Binder changes against a Desulfotruncus XRE-family transcriptional regulator

The starting design is a 64-residue helical minibinder lying across both the helical region and the strands of a Desulfotruncus transcriptional regulator with an XRE-family helix-turn-helix domain.

Starting design: MSMVEMAYQLGKVYLSYGMKEEFFDVLKEIREMEPEEVFEKLGERLKGHELLYELYKEFMKEYQ

Target: MHISKIIGDNFARIRKARGLSLDKVAEQTGVSKPMLGQIERGESNPSIATVWKIVNGLHIPFSELITEKKPKIELVRRGEVAPIVDDEIGITVYPLFSFQQDRRFDIFFVIINANSSYLSEPHDDGSEEYILMMEGTLEVTVGEATFALSAGDIMKFQANRQHIYRCISGQTVSFYNIVYYNEMI

Binder helices 1 and 2 cover a hydrophobic patch formed by target Ile48, Val51, Trp52 and Phe62. Helix 4 runs along the target's strands, near acidic Asp86 and Glu88. All structures here are modelled, so every effect on binding is a prediction.

Design 1. The changes are L10M in helix 1, where leucine touches target Ile48 and Phe62, and E54H in helix 4, where glutamate rests against target Tyr118 near Asp86. Predicted affinity increases, making this the current lead. Met10 additionally reaches target Val51, while His54 hydrogen-bonds to Asp86 and meets Ile89. Fuller packing and relief of charge repulsion could both contribute.

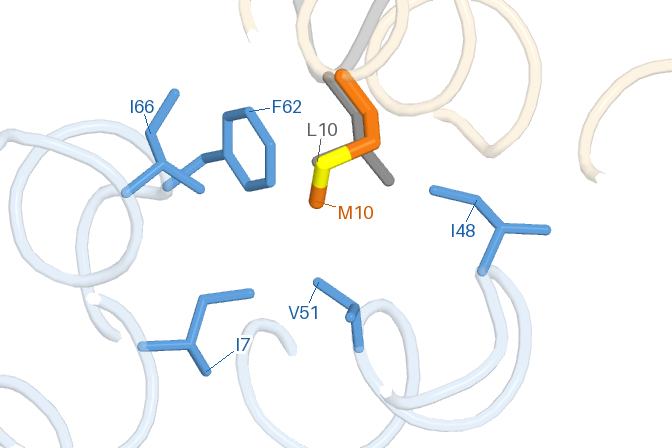
L10M beside target Ile48, Val51 and Phe62, with the old side chain gray, the new one orange and target residues blue. The close-ups each come from a single predicted structure, whose polar contacts are dashed; some don't hold up in repeat predictions, and the text doesn't count them.

Design 2. H49N, E50P and L51E span the entry to helix 4. Binder His49 hydrogen-bonds to target Tyr181, Glu50 to Ser120 and His123, and Leu51 contacts Ile84 and Val93. The calculation disfavors the set. Asn49 and Glu51 only graze the target, and Pro50 keeps just a contact with His123. Placing a carboxylate against hydrophobic strands is a plausible cost.

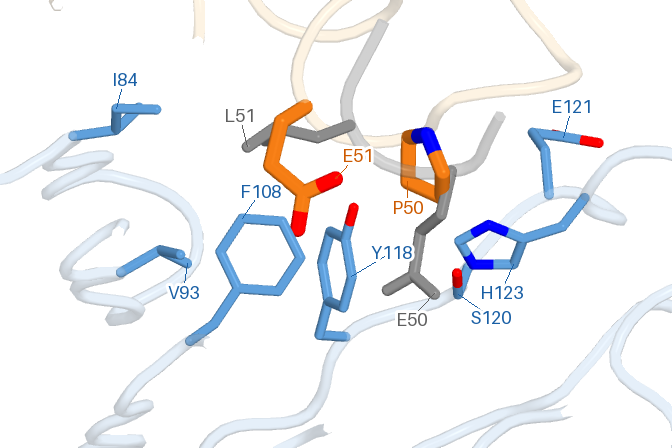
E50P and L51E near target Ile84, Val93, Phe108 and His123.

Design 3. E50P returns with M6L and G48E. Binder Glu50 makes its hydrogen bonds close to acidic target Glu129, Met6 covers the hydrophobic patch, and Gly48 skims His123. The modelled interaction gets stronger, and all three are carried forward. Leu6 retains most patch contacts, Glu48 forms a backbone hydrogen bond to target His123, and Pro50 meets Ser120. Proline often suits a helix start and here removes a like-charge pairing; it probably does not explain design 2 alone.

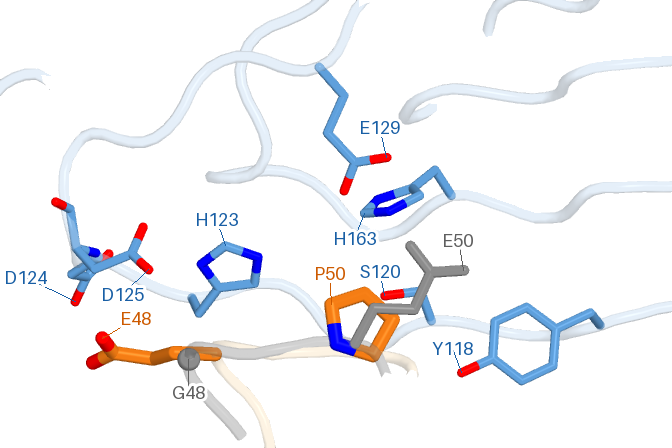
E50P and G48E near target Ser120, His123 and Glu129.

Design 4. K12Q replaces a helix 1 lysine that brushes target Tyr181, and H49R a loop histidine now only loosely touching the same residue. The pair is favored by the calculation and joins the current lead. Gln12 stays peripheral, but Arg49 lies against target Phe99 and Tyr181. Arginine's flat guanidinium suits aromatic neighbors, which may explain the gain.

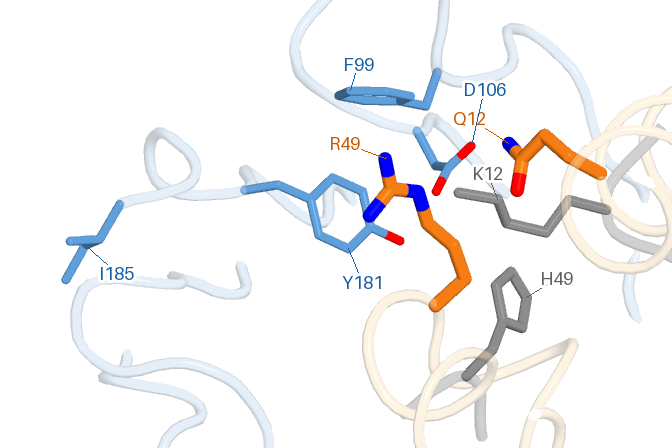
H49R and K12Q near target Phe99, Asp106 and Tyr181.

Design 5. P50I and K57H alter helix 4, where proline touches target His123 and Tyr181 and lysine forms a salt bridge with Glu121. Predicted affinity decreases. Ile50 contacts target Phe108 instead, and His57 finds no stable partner. Either the lost charge pair or a less rigid helix start could be responsible.

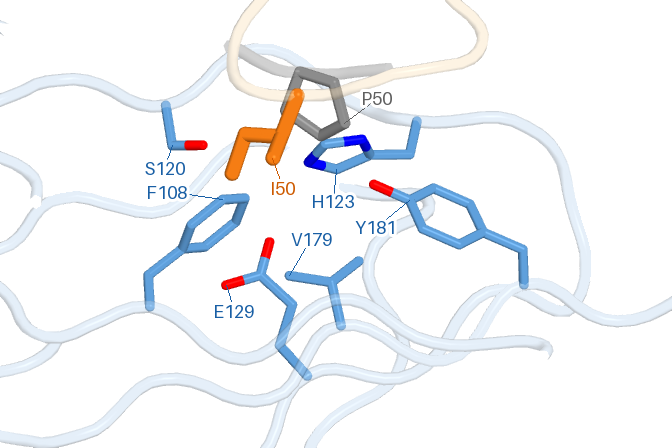
P50I among target Phe108, His123 and Tyr181.

Design 6. The changes are M33N, L51Y and E58M. Binder Met33 touches target Ala49, Leu51 touches Ile84, and Glu58 sits near Asp86. The calculation favors this combination, which becomes the current lead. Tyr51 fits among target Val93, Phe108 and Tyr118 and hydrogen-bonds to Asn177, suggesting a hydrophobic pocket with room for a hydroxyl. Met58 contacts Asp86 without repulsion, while Asn33 loses steady contact.

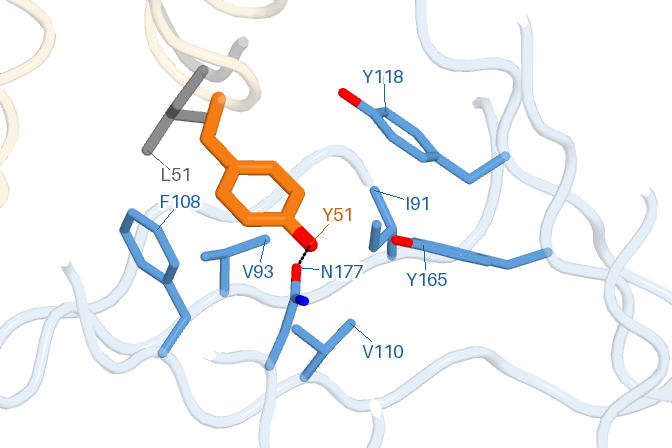
L51Y among target Val93, Phe108, Tyr118 and Asn177.

Design 7. I30L changes a helix 2 residue touching target Ile48, and Y53K a helix 4 residue resting on Glu121. The modelled interaction gets much weaker. Leu30 still meets target Ile48, but Lys53 forms no salt bridge with Glu121 and only skims Tyr118 and Leu119. Lost ring packing may matter, though the contacts hardly explain so large a drop.

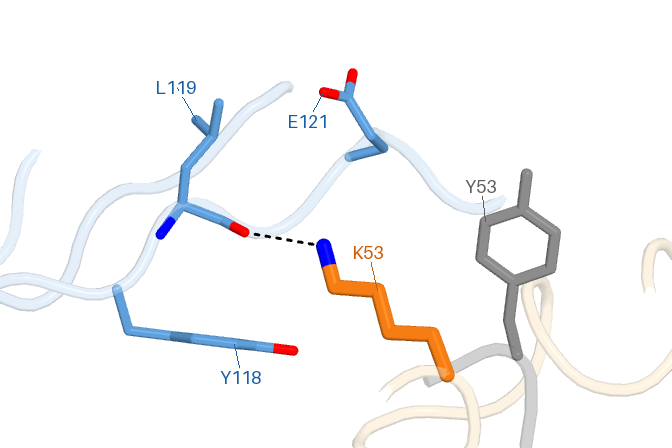
Y53K near target Tyr118, Leu119 and Glu121.

Design 8. L6F, E29L and K61W come together. Binder Leu6 sits in the hydrophobic patch, Glu29 hydrogen-bonds to the backbone of target Ala49, and Lys61 pairs with Glu88. Predicted affinity decreases sharply. Phe6 has the same neighbors as leucine, but both polar links vanish, as does the hydrogen bond from binder Met1 to target Asn56. Those losses and crowding by the ring are possible causes.

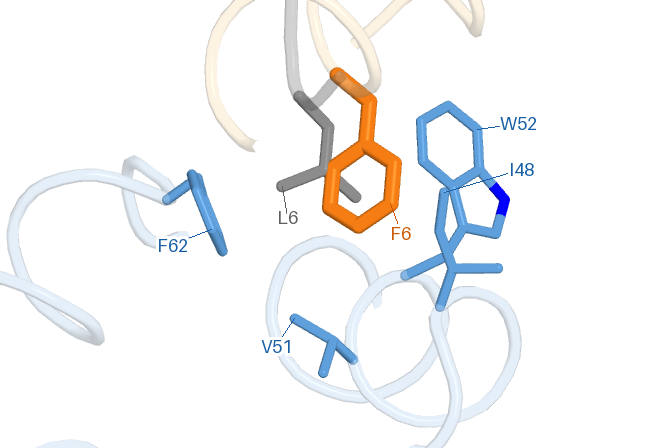
L6F against target Ile48, Val51, Trp52 and Phe62.

Design 9. S16A, Y17R and P50K replace a serine grazing target Ser98, a tyrosine hydrogen-bonded to Glu68, and the proline against His123 and Val179. Predicted affinity is essentially unchanged, and the current lead stands. Arg17 forms a salt bridge with target Glu68, and Lys50 pairs with Glu129 and adds hydrogen bonds. The cost of stripping water from these charges may offset the new interactions.

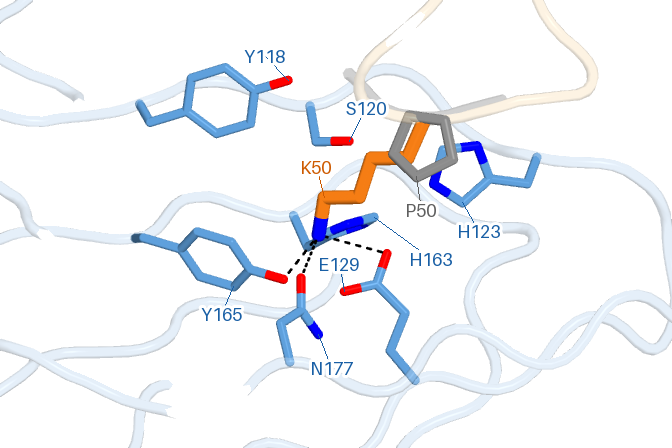
P50K near target His123, Glu129, Tyr165 and Asn177.

Design 10. S16A, at the same marginal contact, accompanies K61R, where lysine pairs with target Glu88. The calculation shows no clear preference, so neither is kept. Ala16 stays marginal, while Arg61 bridges both target Asp86 and Glu88. An extra salt bridge, probably exposed to water, seems worth little.

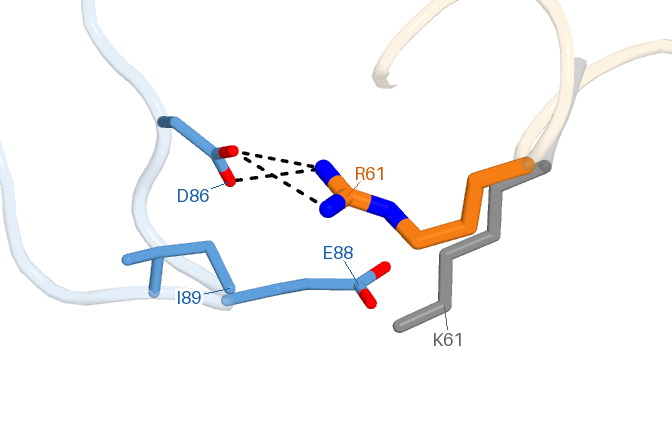
K61R beside target Asp86 and Glu88.

Design 11. The changes are M3R, L6F and E48I. Binder Met3 and Leu6 both touch target Ile48 and Trp52, while Glu48 lies against acidic Asp124. The set is strongly disfavored by the calculation. Ile48 of the binder removes that repulsion, but Arg3 loses target Ile48, and the link from binder Met1 to target Asn56 breaks again. Charge and bulk at the patch may unseat helix 1.

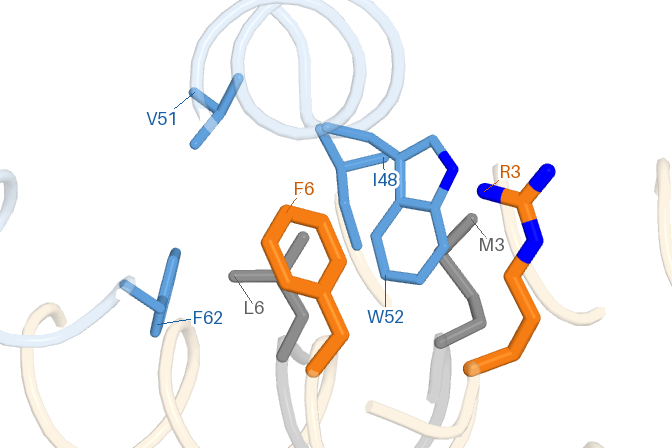
L6F and M3R against target Ile48, Trp52 and Phe62.

Design 12. A7Y and Q9M alter helix 1, where alanine just reaches target Ile48 and glutamine touches Phe62. The modelled interaction weakens greatly. Tyr7 now contacts target Ile48 and Met9 adds Ser63, but binder Met3 and Leu6 both lose target Ile48. The large ring plausibly wedges the helix away.

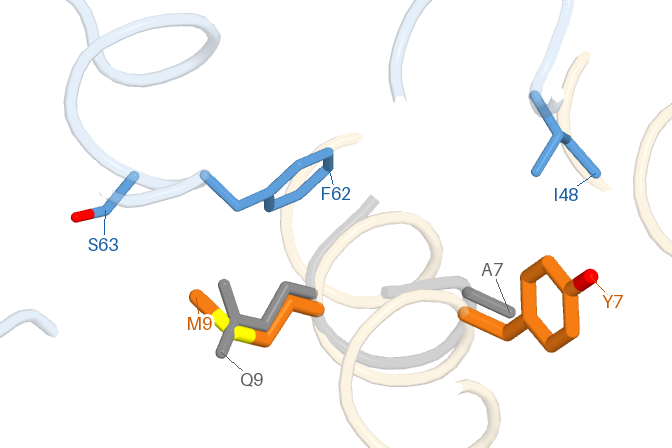
Q9M and A7Y near target Ile48, Phe62 and Ser63.

Design 13. Y17I, K47P and P50I replace the tyrosine bonded to target Glu68, a helix 3 lysine whose backbone bonds to His123, and the proline against His123 and Val179. Predicted affinity goes down. Pro47 and Ile50 preserve their predecessors' contacts, but Ile17 cannot hydrogen-bond to target Glu68. That loss may contribute, as may P50I, which this design shares with design 5.

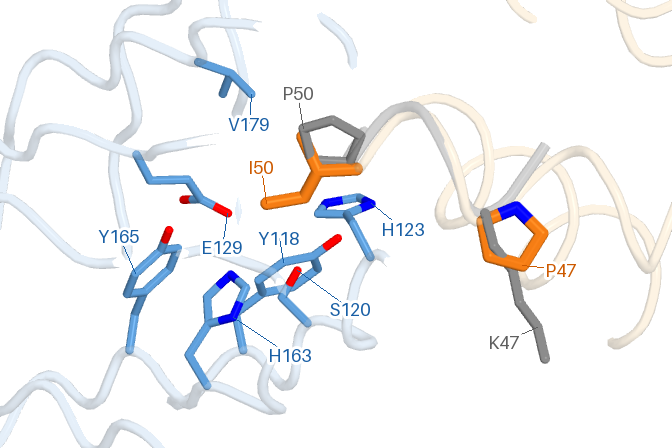
P50I and K47P near target His123 and Val179.

Design 14. M3L and L6Q change two residues on the hydrophobic patch, and H54M replaces the histidine bonded to target Asp86. A large decrease in predicted affinity follows. Leu3 loses target Trp52, Gln6 loses Ile48 and Val51, and Met54 trades the hydrogen bond for packing against Ile84 and Ile91. A polar amide likely suits the patch poorly, although all three changes sacrifice something.

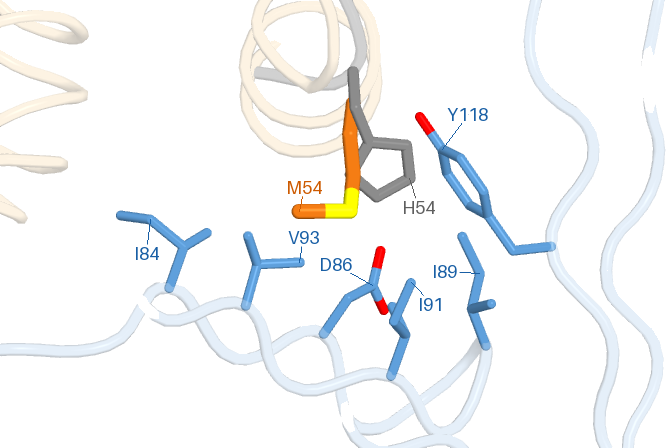
H54M among target Ile84, Asp86, Ile91 and Tyr118.

Design 15. A7G and I30V shorten two residues bordering target Ile48, and K61R again replaces the lysine paired with Glu88. The modelled interaction strengthens, and all three are kept. Gly7 and Val30 have the same partner as before, Arg61 pairs with target Asp86, and binder Val13 and Leu15 gain contacts with target Phe62 and Phe108, respectively. Since K61R brings no gain in design 10, the smaller residues may be letting the helices settle closer.

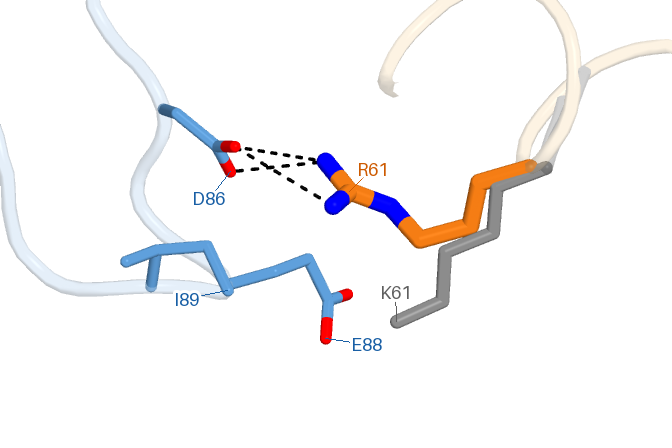
K61R near target Asp86, Glu88 and Ile89.

Design 15 is the best overall, with predicted affinity far above that of the starting design.

Final design: MSMVELGYQMGQVYLSYGMKEEFFDVLKEVRENEPEEVFEKLGERLKERPYLYHLYKMFMREYQ

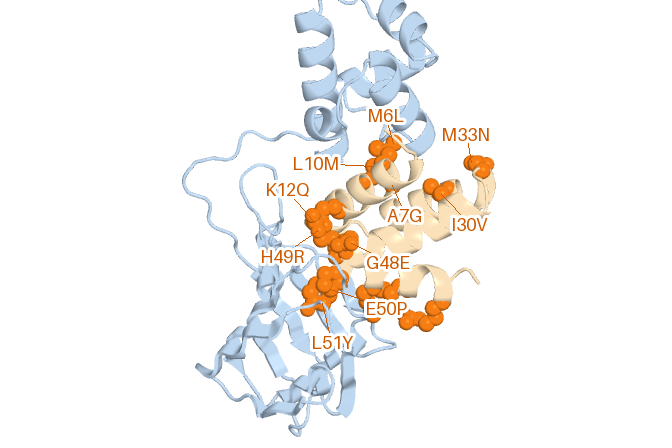
The final complex, with the target pale blue, the binder pale orange and side chains that differ from the start as orange spheres.

The predictions favor a close hydrophobic fit over target Ile48, Val51, Trp52 and Phe62, supplied by binder Met3, Leu6 and Met10, with small residues at 7 and 30. Binder Tyr17 and Glu29 provide flanking hydrogen bonds. Designs that add bulk at 6 or 7, or polarity at 3 or 6, are strongly disfavored.

On the other half of the site, the calculation favors binder Arg49 against target aromatics, Pro50 starting helix 4, Tyr51 filling the pocket near target Phe108, and Tyr53 against target Glu121. Around target Asp86 and Glu88, it prefers a hydrogen-bonding histidine at binder position 54, a neutral residue at 58 and a positive charge at 61. Acidic residues at 51, 54 and 58 appear best avoided, and extra salt bridges alone bring no clear predicted gain. Because the changes come in groups, each single-position preference remains an inference.